Researcher: The target is the biotin carboxyl carrier protein subunit of a bacterial acetyl-CoA carboxylase.

Target sequence: MSIEIESPMPGTVQEIFVTVGDRLDADEQIIVLEAMKMEHSIFTPAEGVVTDVLVEEDQKVEARQVLVLLESPE

Starting minibinder: GEEYPPVYVEFNGIPVESEISLEDLIELVKEAEAIYVEGNNIFFAVYDPEYDYVALVRVSKEEGEEVYDRVLEVIKNQ

The two are predicted to dock like this:
């Protein structure tokens, strides 16, 4: 099952903790965004294997922009 | 080193765990569009002109009493 992890807010990608092939648990940190002098932690809502990382460091993102794709285990 | 507890920033009702230095948090509080204190939470709205949106920031006493008390003091002195 493919899961799209969307940004909950606009911001600039400060750090990416995952790469294609990583297996994640639910609530694992994947990305840090910067906005308003704050660092905002983005967590995966579900377990799965990373199939794509669609953003890069220093990239500006909008709310609801897809950041990472997961393949959920079955 | 020193660690500060997270604050939570809400966008469209979705809380995001966020980190900020105490100095920067105090500056955000001073720039807030609106401030509301309810129980053990301080809420303040901050406008971000770069992205043209208003964020709601929550500072929780339960998450960090020292930071909560410092922010509350700033509010009372404004």
């Amino acid at each position: 099952m493919s899961i799209e992890i969307e940004s909950p807010m606009p911001g600039t990608v400060q750090e990416i903790f995952v790469t294609v092939g990583d297996r994640l648990d639910a609530d694992e940190q994947i990305i840090v965004l910067e906005a308003m002098k704050m660092e905002h932690s983005i967590f995966t809502p579900a377990e799965g294997v990373v199939t794509d990382v669609l953003v890069e460091e220093d990239q500006k993102v909008e709310a609801r922009q897809v950041l990472v794709l997961l393949e959920s285990p079955e | 080193g020193e660690e500060y507890p997270p604050v939570y920033v809400e966008f469209n009702g979705i809380p995001v765990e966020s980190e900020i230095s105490l100095e920067d948090l105090i500056e955000l509080v001073k720039e807030a569009e609106a401030i509301y204190v309810e129980g053990n939470n301080i809420f303040f709205a901050v406008y971000d002109p770069e992205y043209d949106y208003v964020a709601l920031v929550r500072v929780s006493k339960e998450e960090g009493e020292e930071v909560y008390d410092r922010v509350l003091e700033v509010i009372k002195n404004q």

Modeller: All structures and outcomes here come from prediction, and none is a laboratory measurement.

Researcher: The first variant puts E50P into the binder. E50 sits in a loop and forms a salt bridge with target K60. What happens?

Modeller: It scores far below the starting design, and the complex can no longer be modelled with confidence. Proline removes the negative charge and restricts the backbone, so it probably costs both the salt bridge and the loop's preferred shape. The starting design remains the incumbent, the best so far, on which each new variant is built.

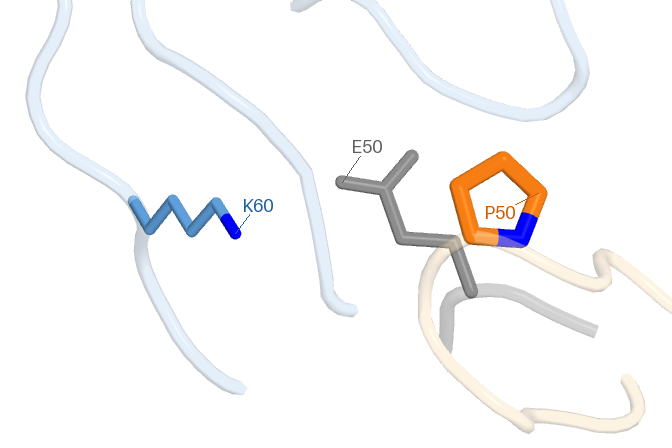
Binder substitution E50P beside target K60, with the old side chain gray, the new one orange and target residues blue. Dashes in these pictures mark polar contacts in a single prediction; the discussion ignores those that don't recur across predictions.

Researcher: What about D48I? The aspartate, on the binder's fourth strand, lies against target M36.

Modeller: That scores below the incumbent. Isoleucine still touches target M36, but binder Y53 loses its contacts with target P10 and M36. A greasy side chain looks a natural partner for methionine, yet this branched one seems to disturb the packing nearby.

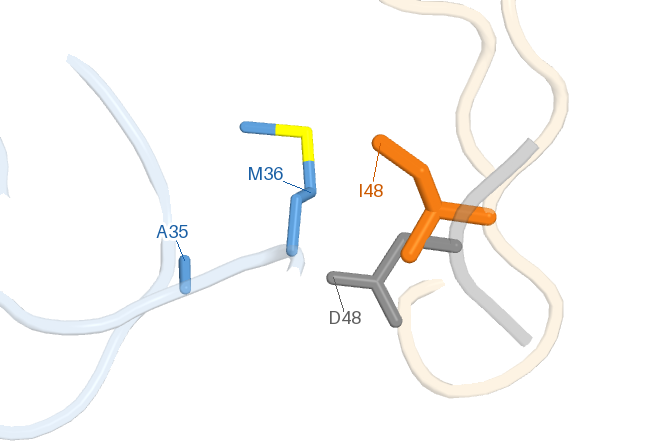
D48I with target A35 and M36.

Researcher: Next is S18D, on the binder's second strand. The serine touches target M38 and H40 and hydrogen-bonds to that histidine.

Modeller: The variant falls far below the incumbent, with no reliable binding arrangement. Serine offers a hydroxyl in very little space. Aspartate is larger and charged, and may be hard to accommodate between those target side chains.

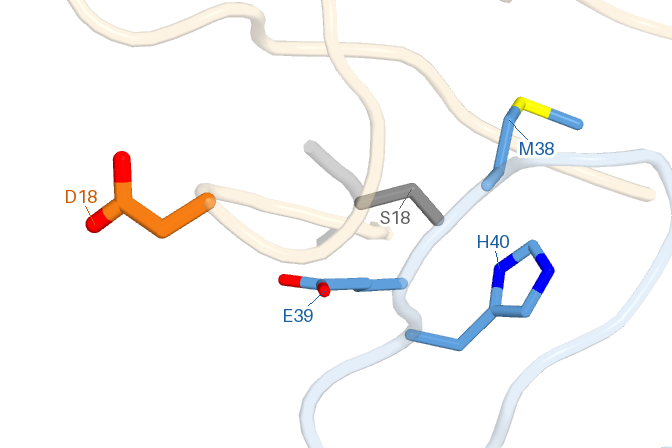
S18D, laid onto the earlier design's pose, with target M38, E39 and H40.

Researcher: On the same strand, V16 rests against target P8, M9 and H40. How does V16A fare?

Modeller: Far below the incumbent, and the prediction settles on no convincing complex. Alanine is probably too short to fill this largely nonpolar patch. It also favors a strand less than valine does.

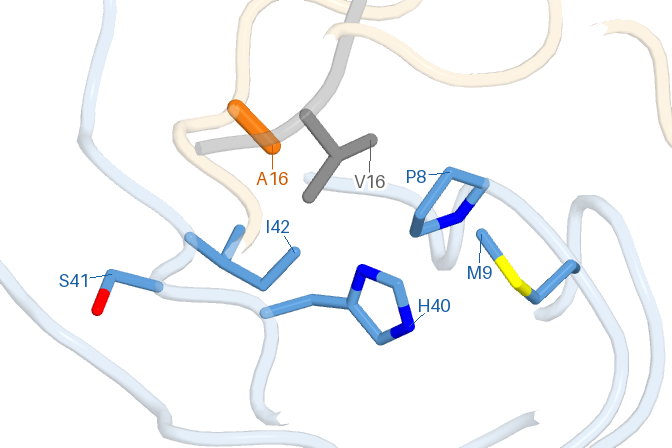
V16A with target P8, M9, H40, S41 and I42.

Researcher: And F11K? The ring projects from the binder's first strand onto target M9, P10 and A63.

Modeller: It scores below the incumbent. Lysine only grazes target P8 and A63. Binder V9 and Y53 pick up target M9, while binder V16 loses it and Y53 leaves target M36. A flexible, charged chain is probably a poor replacement for a broad ring on this hydrophobic surface.

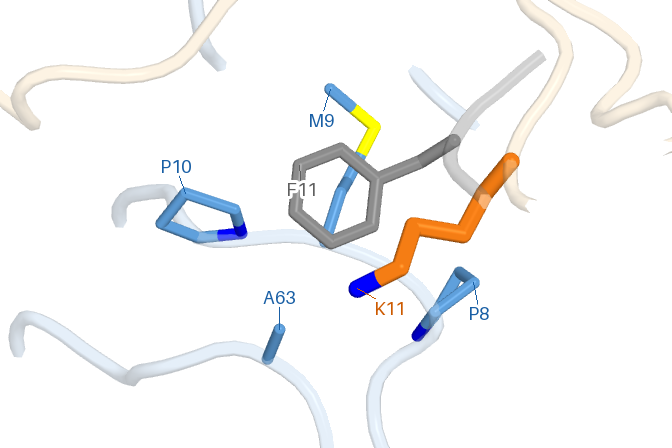
F11K with target P8, M9, P10 and A63.

Researcher: Take L28K+D48F. L28, on the binder's first helix, touches target M38, and D48 touches target M36.

Modeller: Together they score far below the incumbent and leave the placement of the binder uncertain. A charge beside one methionine or a bulky ring beside the other could be responsible, but the pair cannot tell us which.

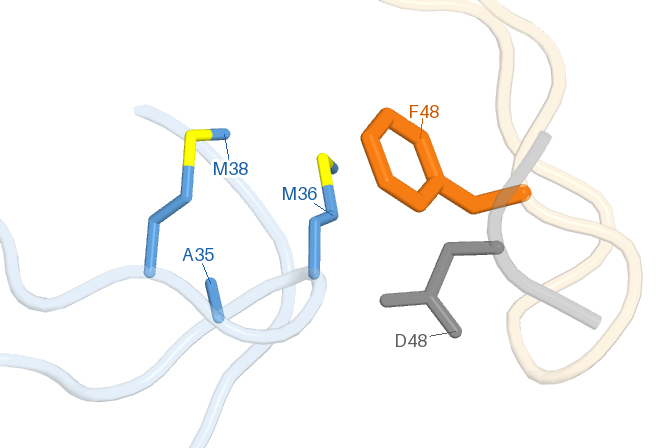
D48F with target A35, M36 and M38.

Researcher: V46, on the binder's fourth strand, also meets target M36. What does V46I do?

Modeller: The result is below the incumbent. Isoleucine keeps that contact, but the binder shifts. Its F11 leaves target P10 for M36 and H40, its V9 loses target M38 and H40, and its N12 gains a hydrogen bond to the backbone of target P8. Even one extra carbon appears enough to upset the fit.

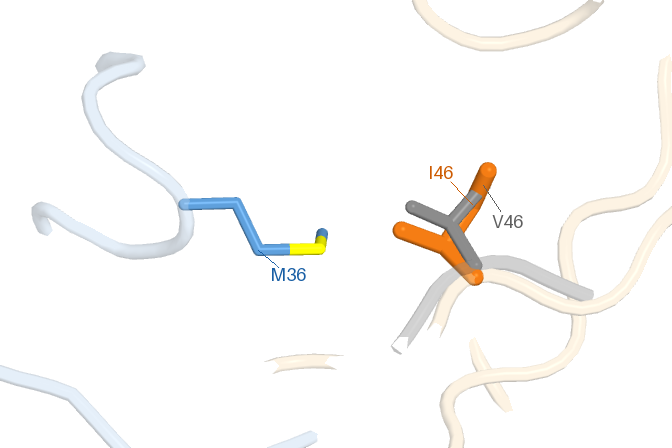
V46I with target M36, the old binder laid onto the new pose.

Researcher: How about V46L, a different shape at that same contact with target M36?

Modeller: Leucine also scores below the incumbent. It reaches the methionine, but binder Y53 no longer does, and binder F11 loses target A63. With both larger side chains losing ground, the space seems sized for valine.

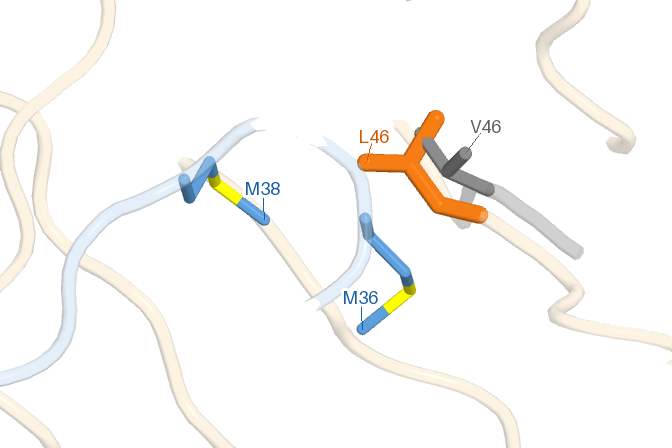
V46L with target M36 and M38.

Researcher: Now S18E+E19D. Binder S18 contacts target M38 and H40. Binder E19 pairs its backbone with target E39, which brings their negative side chains close.

Modeller: This lands far below the incumbent, without a trustworthy model of the complex. The pair adds an acid near target E39 and leaves the existing like charges in place. The result resembles S18D, though E19D may contribute too.

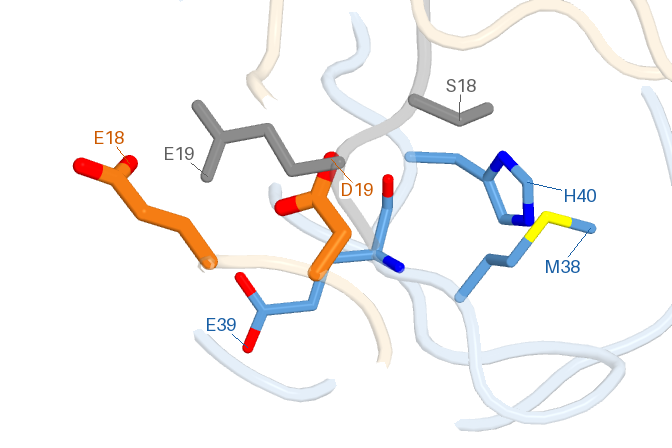
S18E+E19D with target M38, E39 and H40.

Researcher: What about E19R+I20H? Binder E19 sits by target E39, and I20, in the following loop, lies on target M38.

Modeller: The combination scores below the incumbent. Arginine keeps the backbone pairing and removes the like-charge contact, and histidine still touches target M38. A polar ring may suit the methionine less than isoleucine does, but this variant does not separate the two effects.

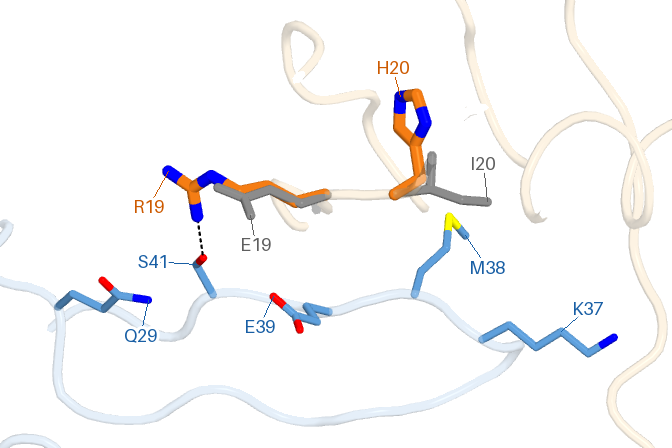
E19R+I20H with target Q29, K37, M38, E39 and S41.

Researcher: E50K reverses the charge of the binder residue that bridges to target K60. Where does it come out?

Modeller: Below the incumbent, though not as far as E50P. Two positive side chains now face each other where there was a salt bridge. Both substitutions suggest that the acid matters, with proline probably adding a backbone penalty.

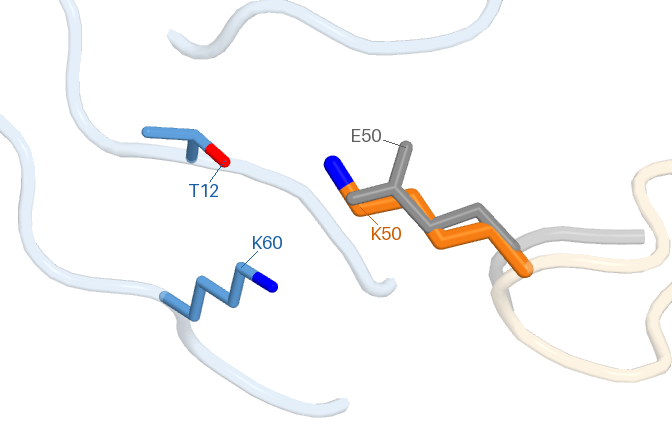
E50K with target T12 and K60.

Researcher: Next is P6K, on the binder's first strand. The proline has no consistent contact with the target.

Modeller: It scores above the incumbent and takes its place. Lysine makes no lasting contact either, so the interface does not explain the gain. Removing a proline might help the strand, or a positive charge might help between two acidic proteins, but both are guesses.

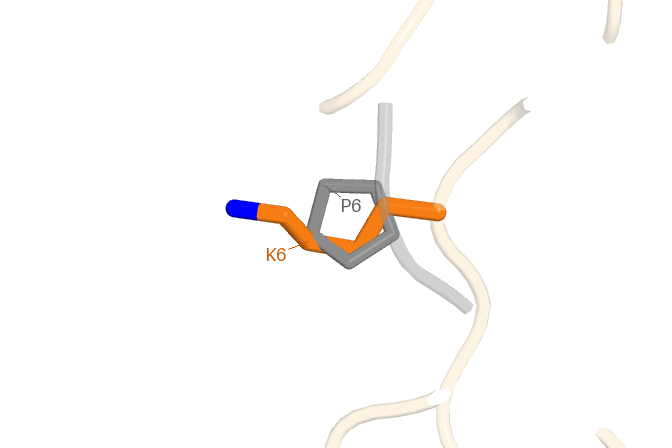
P6K, with no target residue close enough to be drawn.

Researcher: With K6 in place, what does E19R do alone? The binder's glutamate has its backbone paired with target E39 and its charge close by.

Modeller: This variant scores above the incumbent and is carried forward. The backbone pairing stays and the like-charge contact disappears. No salt bridge shows up, so relief of repulsion is the likely benefit. That points to I20H as the liability in the earlier pair, although that variant also lacked K6.

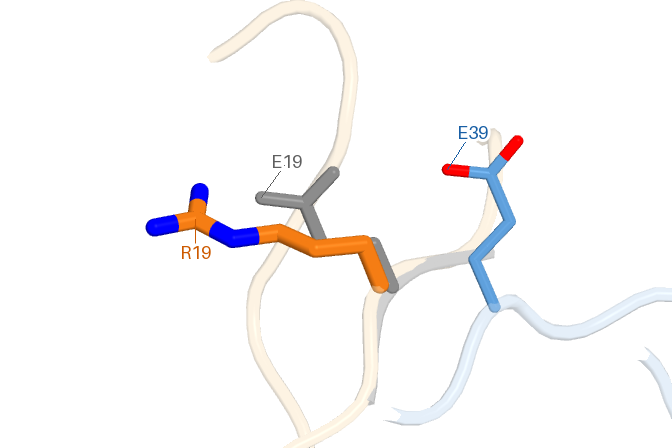
E19R with target E39.

Researcher: Then L28H+Y53F. In the incumbent, L28 only brushes target M36 and M38, while Y53, on the binder's fifth strand, lies against target P10 and M36.

Modeller: The pair comes out above the incumbent, so both substitutions stay. Binder H28 hydrogen-bonds to the backbone of target M36, and binder D48 now does too. Binder F53 keeps the tyrosine's contacts and adds target M9 and A35. Histidine may give an exposed backbone group a partner, and losing the hydroxyl may let the ring settle further into a nonpolar patch. Neither can be credited alone.

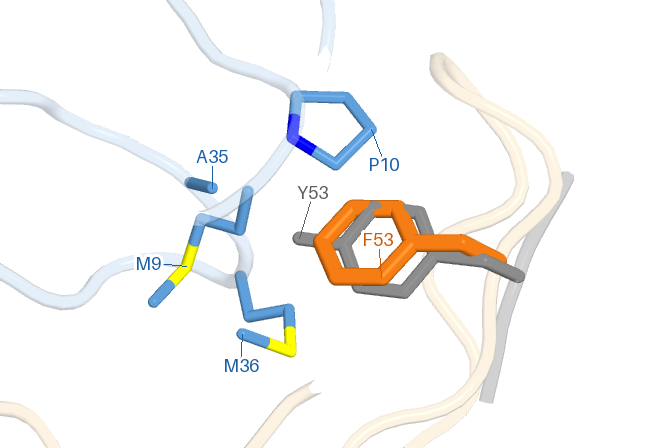
Y53F with target M9, P10, A35 and M36.

Researcher: What about V54Y, next along that strand? The valine makes no regular contact with the target.

Modeller: It scores about level with the incumbent, which is retained. Tyrosine stays clear of the target too. Binder Y51 gains a hydrogen bond to the backbone of target G11, and binder F53 loses target A35. Side chains alternate along a strand, so position 54 probably faces away from the surface that F53 uses.

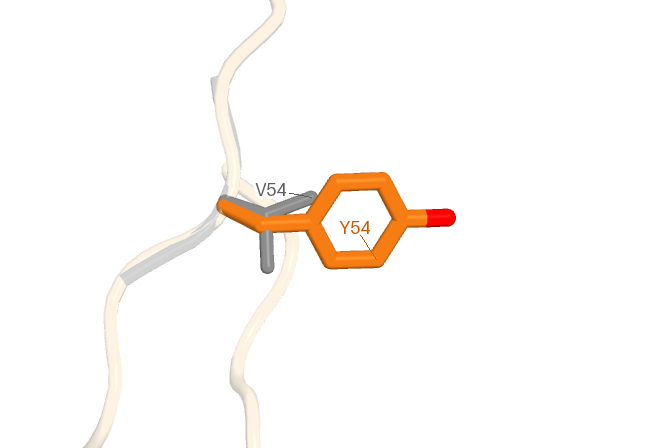
V54Y, with no target residue close enough to be drawn.

Researcher: And S18Y? In the incumbent, the serine touches target H40 and hydrogen-bonds to it.

Modeller: That drops far below the incumbent. Tyrosine spreads across target M9, M38, E39 and H40, but the serine's hydrogen bond is gone. Binder E17 loses its backbone pairing with target S41 and bonds to H40 instead, while binder V9 loses target H40 and binder V16 loses target M9. The ring seems to pry the paired strands out of position, which a few new contacts elsewhere do not offset. Like the acidic variants, it suggests that this site needs something small.

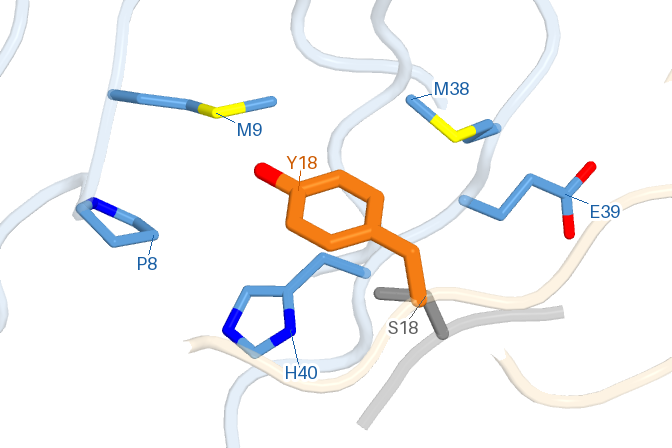
S18Y with target P8, M9, M38, E39 and H40.

Researcher: P15V changes a proline on the binder's second strand that has no persistent target contact. What follows?

Modeller: It scores much the same as the incumbent and is not adopted. Valine finds no steady partner either. Binder I14 gains target P8, while binder V9, F11 and V16 lose target M38, A63 and M9 respectively. Replacing a strand proline evidently brings no automatic gain.

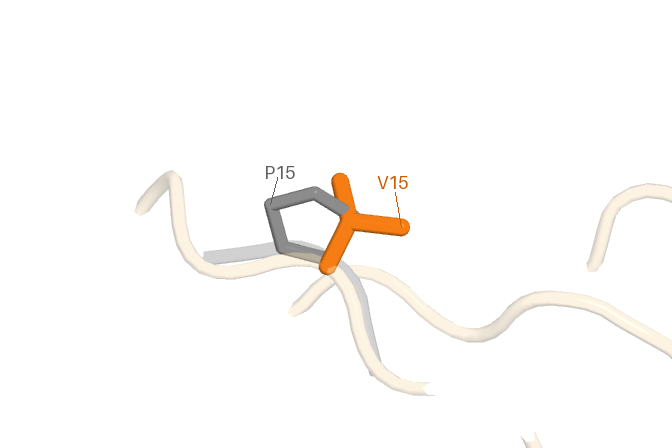
P15V, with no target residue close enough to be drawn.

Researcher: Consider F11Y+E17L. Binder F11 covers target M9, P10 and A63. Binder E17 pairs its backbone with target S41 and leans on target F43.

Modeller: The variant scores below the incumbent. Tyrosine keeps the ring's contacts, and leucine keeps the backbone pairing but misses target F43. That lost contact could matter, as could a hydroxyl on a nonpolar patch, and the two cannot be separated here.

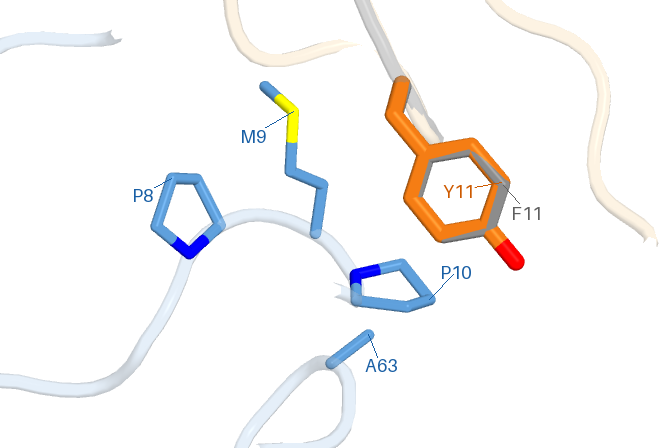
F11Y with target P8, M9, P10 and A63.

Researcher: Which design is best overall?

Modeller: The one carrying P6K+E19R+L28H+Y53F. It scores far above the starting design, and its interface is predicted with confidence.

Final sequence: GEEYPKVYVEFNGIPVESRISLEDLIEHVKEAEAIYVEGNNIFFAVYDPEYDFVALVRVSKEEGEEVYDRVLEVIKNQ

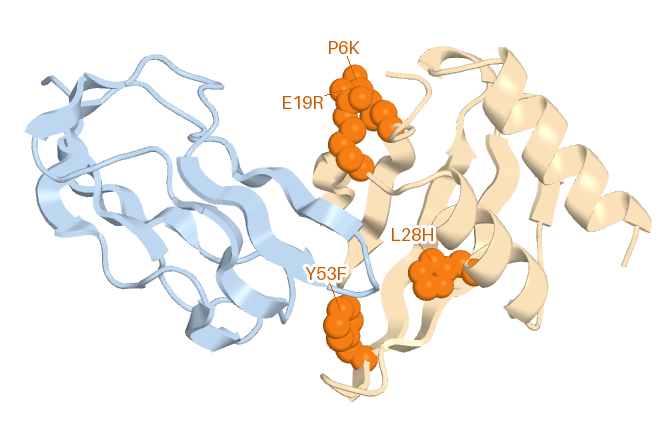
The final complex, with the target pale blue, the binder pale orange and the side chains that differ from the start as orange spheres.

Researcher: What does this target want from a binder?

Modeller: The predictions favor an edge strand whose backbone pairs with target S41 and E39, here through binder positions 17 and 19. Between them they favor a small serine that hydrogen-bonds to target H40. Glutamate at 17 also reaches target F43, and arginine at 19 avoids repelling target E39.

Around that strand, they favor closely fitted nonpolar side chains. Binder V9, F11, V16 and F53 cover the patch around target P8, M9 and P10, binder I20 meets target M38, and binder V46, F53 and A55 surround target M36. Polar groups complete the fit: binder H28 and D48 bond to the backbone of target M36, binder Y51 bonds to target T12, and binder E27 and E50 form salt bridges with target K37 and K60. Lysine at 6 is favored for reasons the contacts leave open.

The changes to avoid, on these predictions, are bulk or an acid at 18, shrinking 16, enlarging 46, lysine at 11, large hydrophobic residues at 48, and proline or a positive charge at 50.